# Antibody substitutions against a bacterial TusA family sulfurtransferase

The target is a bacterial sulfurtransferase of the TusA family.

Target sequence: MDVKEDHLLDARGLKCPMPSVKTALALEQLESGGIVKVIIDDPVSRNDLPQWVKGNGHHVLGIEEKDDCVEVYVKKGGG

Starting antibody Fv, with the heavy and light chains each numbered sequentially: VH: EVQLLESGGDLIQPGGSLRLSCAASGVTISEYRMSWVRQAPGKGLEWVSIILRNGQAYYADSVKGRFTISRDNSKNTLYLQMHSLRAEDTAVYYCARLTEYLSMDVWGKGTTVTVSS VL: DIVMTQSPSFLSASVGDRVTITCRASQGIDSELAWYQQKPGKAPKLLIQAASTLQSGVPSRFSGSGSGTEFTLTISSLQPEDFATYYCQQDKQLPFTFGQGTKVEIK

Predicted complex (target, then binder):
Amino acid sequence: MDVKEDHLLDARGLKCPMPSVKTALALEQLESGGIVKVIIDDPVSRNDLPQWVKGNGHHVLGIEEKDDCVEVYVKKGGG
Amino acid sequence: EVQLLESGGDLIQPGGSLRLSCAASGVTISEYRMSWVRQAPGKGLEWVSIILRNGQAYYADSVKGRFTISRDNSKNTLYLQMHSLRAEDTAVYYCARLTEYLSMDVWGKGTTVTVSS
Amino acid sequence: DIVMTQSPSFLSASVGDRVTITCRASQGIDSELAWYQQKPGKAPKLLIQAASTLQSGVPSRFSGSGSGTEFTLTISSLQPEDFATYYCQQDKQLPFTFGQGTKVEIK
């Protein structure tokens, strides 16, 4: 991903649903269109976080797989 | 001034149902994450449930499937609907407002639920 | 679940004493730790959030420290109104969990 995030959320070590909870908190601090990069290593959250993002009116810009984690780029929806 | 006031606690038989209410004033509850926490007689605090601003809810394993947290924004009121009550659900139930750090900075006075034959 | 263990469970102290309460987490929680005070028949009161951030209206004799797995609540000079039960709570991972409490009583 060649996308500059406005906020980095390191959610490694957290298990579902905590990555989604923390992402919601981070998005509350941003204006519409703001971007959060979320780092997760929980296998369940790998599927659940993108679904949560879409279900809450936000956008998954991309997902980057790394050696021991996944980076999810989330764009805050207009509401 | 922000205030939370719980009601609906009662003496009830096992298997029964109750709905607890938490009326808020000085705050719009839809703008905050809200929680229920309980305390059995002479015991410590136990987290029960949280509802996020977007309406998503999460529960302690001990109440999952039996309790439902919800809110009515038009009445500025948080609810805890309890079904299939058990003796171990006997406690004072507090509603609480959460900060952005998920700490509980405003608590209600509590309402007492007693589950006994 | 993250288990929170407080030490001591019971503490007897005199007015003016420095009181230290320890809270240990069963796994790392960074600084995601709150301290509450509870008096009999009353709701808990938030003293400290994020391990060390003192809440508005809480006396400066209260302080918190620690990160990772070990945390401390300190009362620098105990006052009569400080006799209460103190709870730590982690908010890093659901379910949120509390320590068993530390009851501070007058000697």

All structures and binding effects described here are computed predictions, not experimental measurements.

## Round 1: heavy E100S

Heavy E100, in CDR-H3, only grazes target L25. With serine in its place, predicted affinity is essentially unchanged, and the starting antibody remains the working design.

Serine grazes L25 too, while light Q93 picks up a contact with target M18. The glutamate's charge seems to contribute little at this edge of the interface.

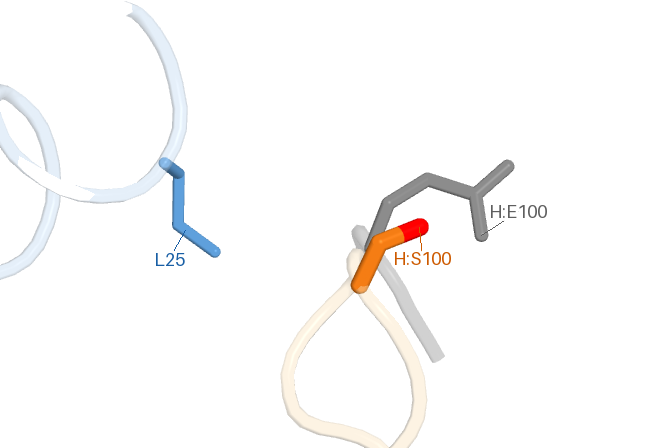
Heavy E100S near target L25, with the old side chain in gray, the new one in orange and the target in blue. Here and below, any dashes link polar atoms that lie close in one sampled model; the discussion ignores those that don't recur across predictions.

## Round 2: heavy R33K

Heavy R33, in CDR-H1, rests against target L25 and forms a salt bridge with E28 on the same helix. The lysine variant is predicted to bind more weakly and is set aside.

The model finds no reliable placement for this variant, so its contacts cannot explain the decline. Lysine keeps the positive charge, which suggests that charge alone does not decide what fits here.

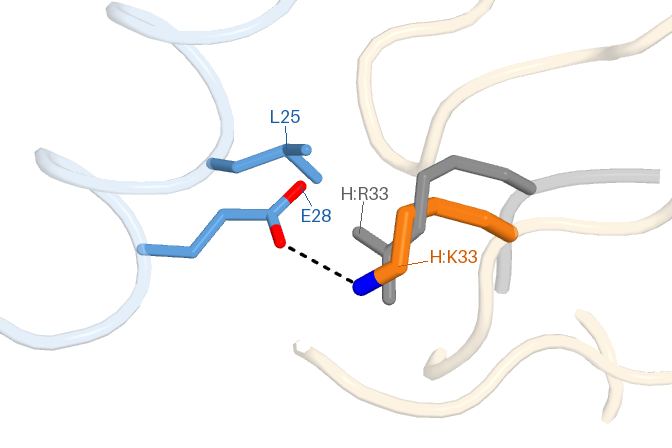
Heavy R33K with target L25 and E28.

## Round 3: light K92R

Light K92, in CDR-L3, lies against L14 in a target loop. Replacing it with arginine makes predicted affinity much higher, and this variant becomes the working design.

R92 keeps the L14 contact and adds a hydrogen bond to the backbone of target R12. Arginine's longer reach and broad guanidinium group probably let it engage a backbone carbonyl that lysine misses.

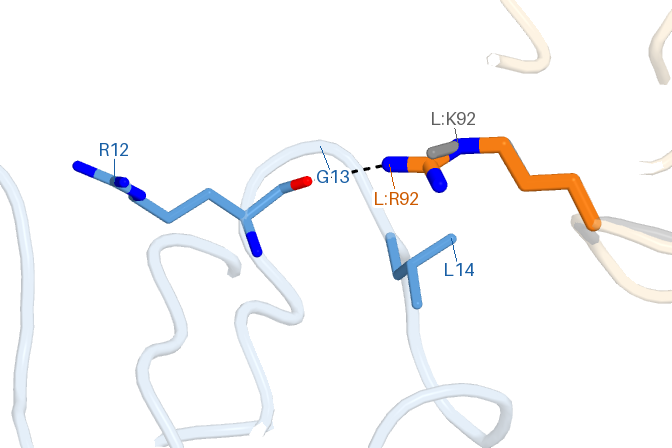
Light K92R beside target R12, G13 and L14.

## Round 4: heavy L52S

Heavy L52, in CDR-H2, makes a hydrophobic contact with V21 on the target helix. With serine here, the antibody is far less likely to bind, by the model, so leucine stays.

No dependable bound arrangement emerges. A plausible reason is that the small, polar serine cannot cover the valine as leucine does.

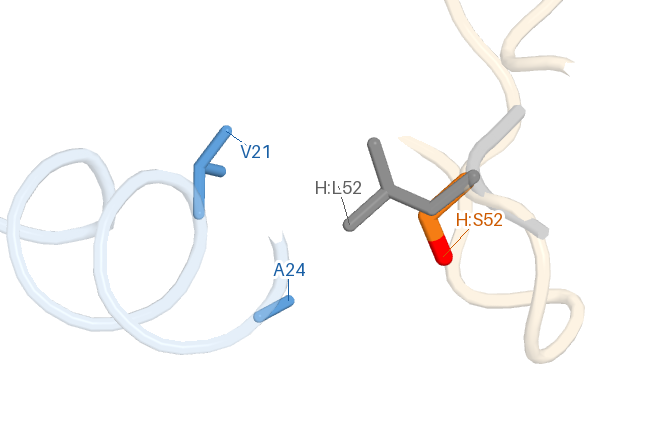
Heavy L52S, laid onto the earlier design's pose, with target V21 and A24.

## Round 5: heavy E100R and light D91S

Both original residues are acidic and peripheral: heavy E100 brushes target L25, and light D91, in CDR-L3, brushes target M18 and K22. The modelled interface improves, and both substitutions enter the working design.

R100 comes just within reach of target L25 and Q29, while S91 keeps the faint contacts of the aspartate. No firm new interaction accounts for the gain. The pair makes the antibody more positive, which might suit the region around target E28, but neither substitution can be credited alone.

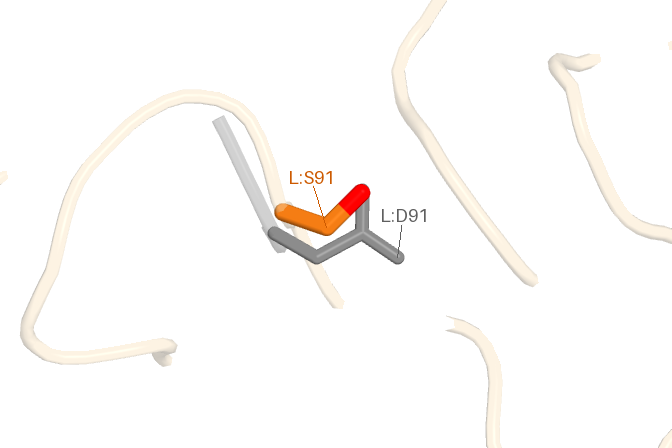
Light D91S, with no target residue close enough to be drawn.

## Round 6: light S31T

Light S31, in CDR-L1, has no consistent contact with the target. The threonine variant is predicted to bind about as well, and the working design keeps serine.

Threonine does not engage the target either, so its extra methyl group apparently has little to gain or disturb.

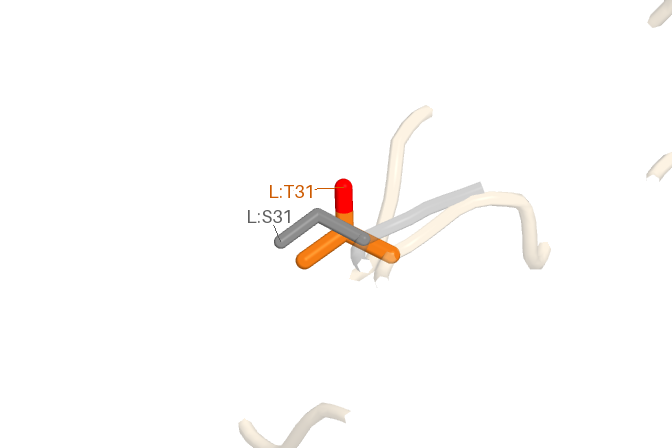
Light S31T, with no target residue near enough to show.

## Round 7: heavy Y58N

Heavy Y58, in CDR-H2, lies across target P17 and V21, where the loop meets the helix. Asparagine makes predicted affinity much lower and is not kept.

N58 still meets P17 but loses V21. An aromatic ring offers a broad surface to proline and valine, and the short, polar amide probably cannot span both.

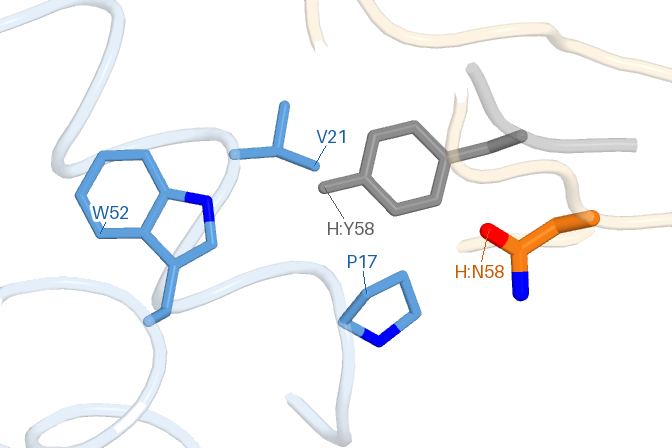
Heavy Y58N with target P17, V21 and W52.

## Round 8: heavy Q56E and light Q93E

Heavy Q56, in CDR-H2, leans on target W52 and hydrogen-bonds to it. Light Q93, in CDR-L3, leans on target K15 and hydrogen-bonds to its backbone. When both become glutamate, the modelled interface deteriorates sharply, and the pair is discarded.

Both hydrogen bonds disappear. Heavy E56 only skims target W52, and light E93 only skims G13 and M18. A new bond from heavy R100 to target Q29 does not compensate. Glutamate lacks glutamine's side-chain hydrogen-bond donor, which could matter beside the target backbone at light 93, though the two effects cannot be separated.

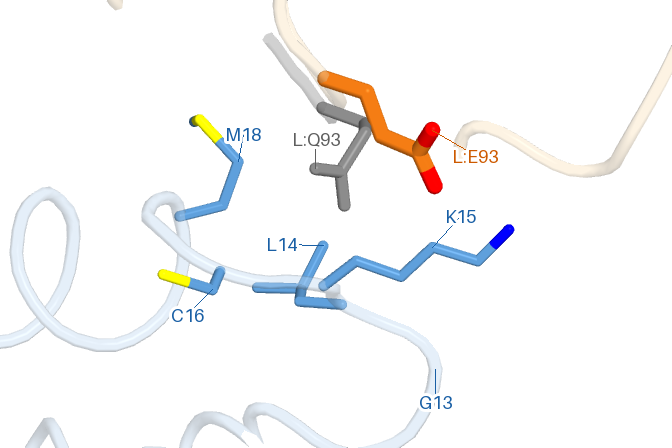
Light Q93E beside the target stretch from G13 to M18.

## Round 9: heavy N54D and light R92Y

Heavy N54, in CDR-H2, hydrogen-bonds to target N56, while light R92 bonds to the target R12 backbone and contacts L14. This variant is predicted to bind worse, leaving the working design as it was.

Heavy D54 is only loosely in touch with target W52 and N56. Light Y92 retains L14 but loses the backbone bond. Either missing hydrogen bond could explain the decline, and the loss at light 92 fits the reading of round 3.

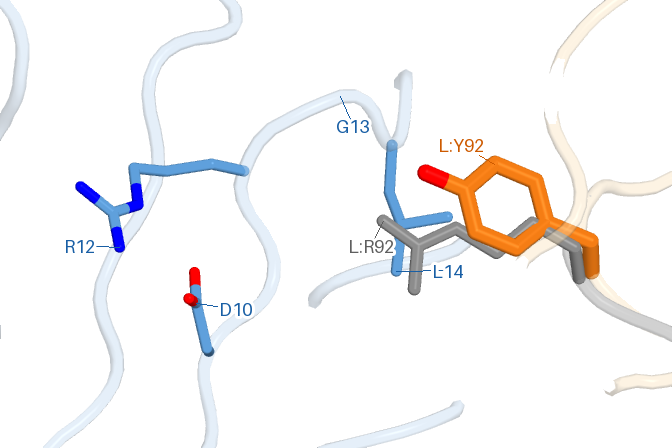
Light R92Y with target D10, R12, G13 and L14.

## Round 10: heavy R53N and light Q93V

Heavy R53, in CDR-H2, lies against target E28 and forms a salt bridge with it. Light Q93 holds the target loop at K15. The double substitution is predicted to bind far more weakly and is dropped.

Neutral N53 hardly reaches E28. Light V93 settles against target M18, but its side chain cannot hydrogen-bond to the loop. The backbone of light S91 gains a bond to target K22, apparently too little to offset the polar contacts lost on both chains.

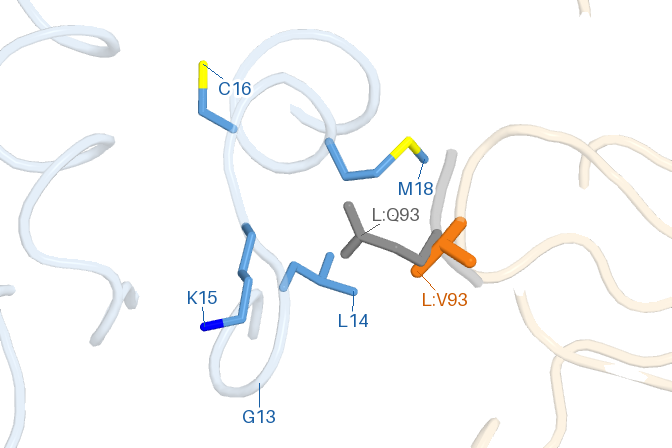
Light Q93V with target G13, L14, K15, C16 and M18.

## Round 11: heavy Q56Y and light Q93K

Heavy Q56 and light Q93 hydrogen-bond to target W52 and the target K15 backbone, respectively. With tyrosine and lysine in their places, the antibody is much less likely to bind, by the model, and both glutamines stay.

The complex has no trustworthy pose from which to read contacts. Tyrosine might crowd the tryptophan, or lysine might be repelled by target K15, but both ideas are conjecture.

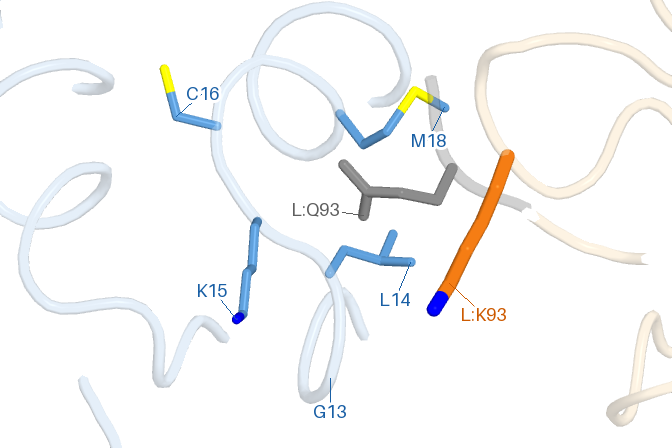
Light Q93K next to target G13 through C16 and M18.

## Round 12: heavy R100T and light E32Y

Heavy R100 lightly touches target L25 and Q29. Light E32, in CDR-L1, forms a salt bridge with target K22. Predicted affinity is far lower for this pair, so neither substitution is carried forward.

T100 makes the same marginal contacts as arginine. Light Y32 rests against K22 without offering it a counter-charge, and light Q93 gains a contact with target M18. The lost salt bridge is the likelier cause, since heavy 100 tolerated a small polar residue in round 1, although this round does not isolate it.

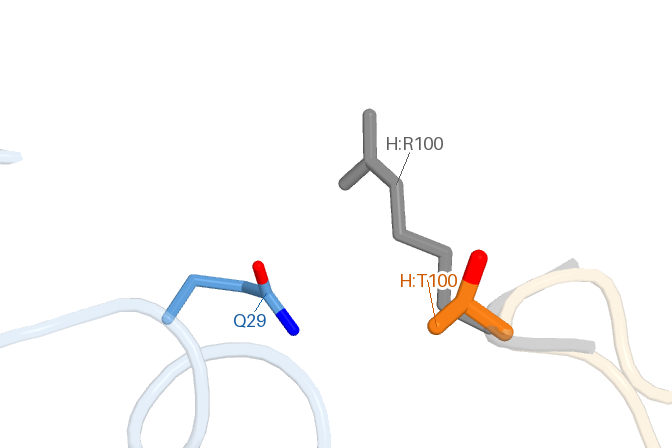
Heavy R100T near target Q29.

## Round 13: heavy Y58F and light S91F

Heavy Y58 covers target P17 and V21, whereas light S91 just brushes target M18 and K22. Phenylalanine at both positions causes the modelled interface to deteriorate greatly, and the working design stands.

F58 preserves both contacts, and the backbone of F91 hydrogen-bonds to K22, so the contacts do not explain the drop. A large ring may crowd light 91, or the tyrosine hydroxyl may matter at heavy 58.

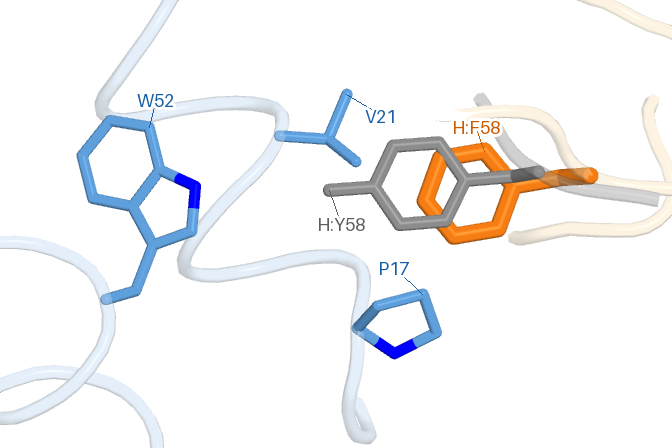
Heavy Y58F alongside target P17, V21 and W52.

## Round 14: heavy L52W and light L94A

These leucines meet neighboring hydrophobic residues of the target: heavy L52 sits against V21, and light L94, in CDR-L3, against M18. The variant is predicted to bind much worse, and both leucines remain.

The new tryptophan still contacts V21, but alanine scarcely reaches M18. Heavy R53 also stops lying against target E28. New contacts from heavy R100 to target Q29 and from light Q93 to M18 do not make up the difference. The tryptophan may be too bulky, the alanine too small, or both.

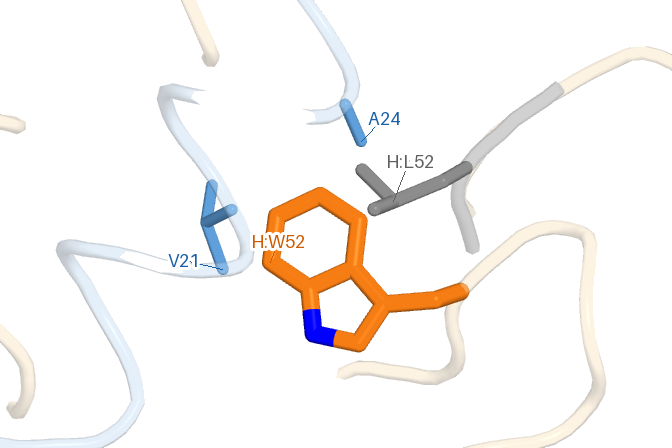
Heavy L52W with target V21 and A24.

## Round 15: heavy Q56D and light L94M

Heavy Q56 leans on and hydrogen-bonds to target W52, and light L94 contacts target M18. With aspartate and methionine, the antibody is predicted to bind more tightly, and both join the working design.

D56 gives up the close packing but still hydrogen-bonds to the tryptophan, so this position can accept an acid. M94 reaches target P17 as well as M18. Light Q93 trades its packing against target K15 for L14 and adds a bond to the G13 backbone. Flexible methionine may help CDR-L3 settle against the loop, though the gain belongs to the pair.

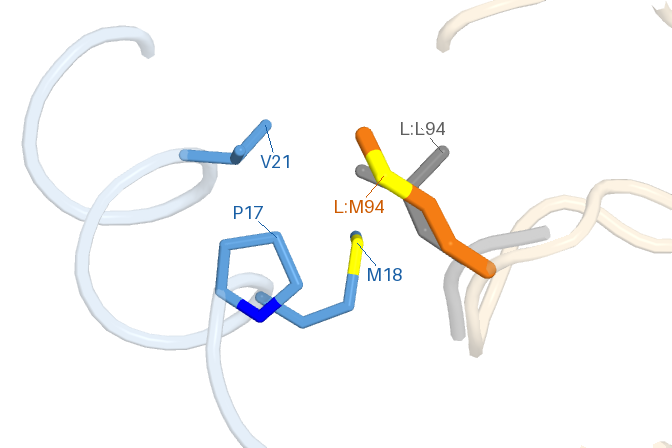
Light L94M with target P17, M18 and V21.

## Round 16: heavy R33P

Heavy R33 contacts target L25 and pairs with the charge of E28. Proline leaves predicted affinity about the same, and the working design retains arginine.

P33 only grazes L25 and cannot form the salt bridge. That bridge therefore looks dispensable here, perhaps because heavy R53 also pairs with E28. The contacts do not reveal why proline is tolerated when lysine, in the starting antibody, was not.

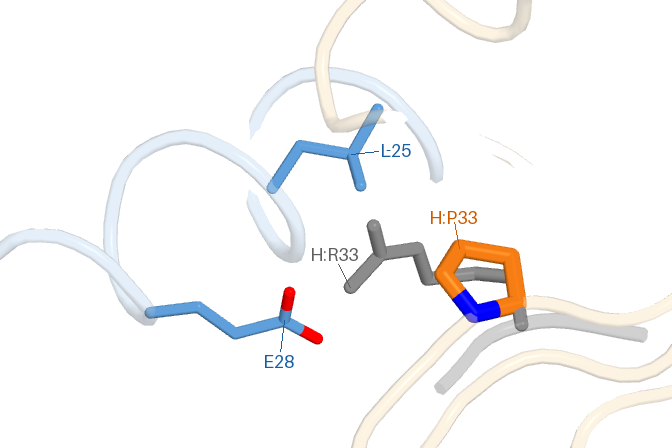
Heavy R33P beside target L25 and E28.

## Round 17: heavy Y32H and heavy L98T

Neither heavy Y32, in CDR-H1, nor heavy L98, in CDR-H3, is in regular contact with the target. The two substitutions together give higher predicted affinity and are adopted.

Histidine and threonine also stay clear of the target, so direct contacts offer no explanation. One or both may adjust the support for the heavy-chain loops.

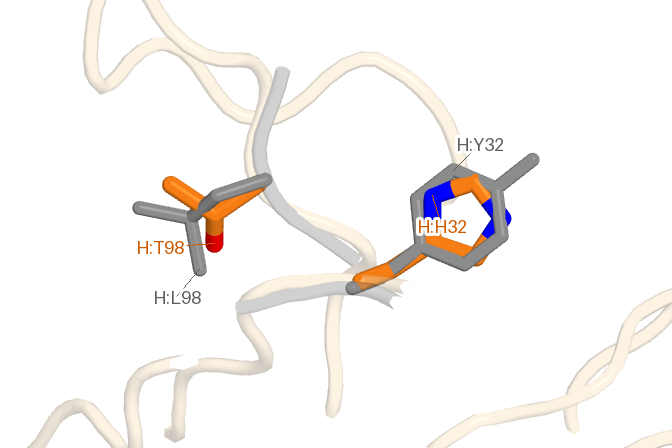
Heavy Y32H and heavy L98T, with no target residue close enough to appear.

## The resulting design

The best design overall carries heavy Y32H, Q56D, L98T and E100R, together with light D91S, K92R and L94M. It is predicted to bind far better than the starting antibody, with a well-defined modelled interface. In it, heavy R100 lies against target Q29 and hydrogen-bonds to it, and light F96 contacts target M18.

Final sequences: VH: EVQLLESGGDLIQPGGSLRLSCAASGVTISEHRMSWVRQAPGKGLEWVSIILRNGDAYYADSVKGRFTISRDNSKNTLYLQMHSLRAEDTAVYYCARTTRYLSMDVWGKGTTVTVSS VL: DIVMTQSPSFLSASVGDRVTITCRASQGIDSELAWYQQKPGKAPKLLIQAASTLQSGVPSRFSGSGSGTEFTLTISSLQPEDFATYYCQQSRQMPFTFGQGTKVEIK

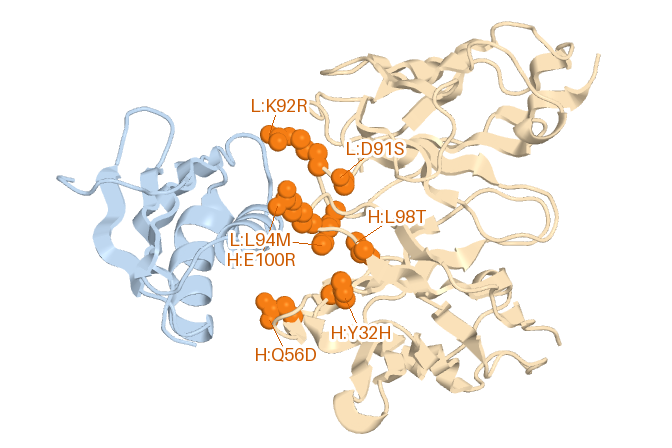
The whole final complex, with the target in pale blue, the antibody in pale orange and the side chains that differ from the start as orange spheres.

## What this target wants from a binder

The predictions favor well-fitted hydrophobic cover for target P17, M18, V21 and L25. Leucine at heavy 52 and tyrosine at heavy 58 have the clearest support, since a small polar replacement at either is very costly in the model. Light M94, light F96 and heavy L102 complete this surface.

Along the target loop from R12 to K15, the model favors side chains that donate hydrogen bonds to the backbone. Arginine at light 92 gives the only gain traced to a single substitution. Glutamine at light 93 also looks worth keeping: every variant replacing it fares much worse, although each carries a second change.

Around this core, the favored designs pair light E32 with target K22 and heavy R53 with target E28. They also offer hydrogen bonds from heavy N54 to target N56, and from aspartate or glutamine at heavy 56 to target W52. This evidence comes from paired substitutions and is less certain.

Light 31 and heavy 100 appear more forgiving, and heavy 33 accepts proline but not lysine. The predictions argue against shrinking the hydrophobic core or removing the bonds to the target loop, and suggest caution with large rings at heavy 52, heavy 56 and light 91.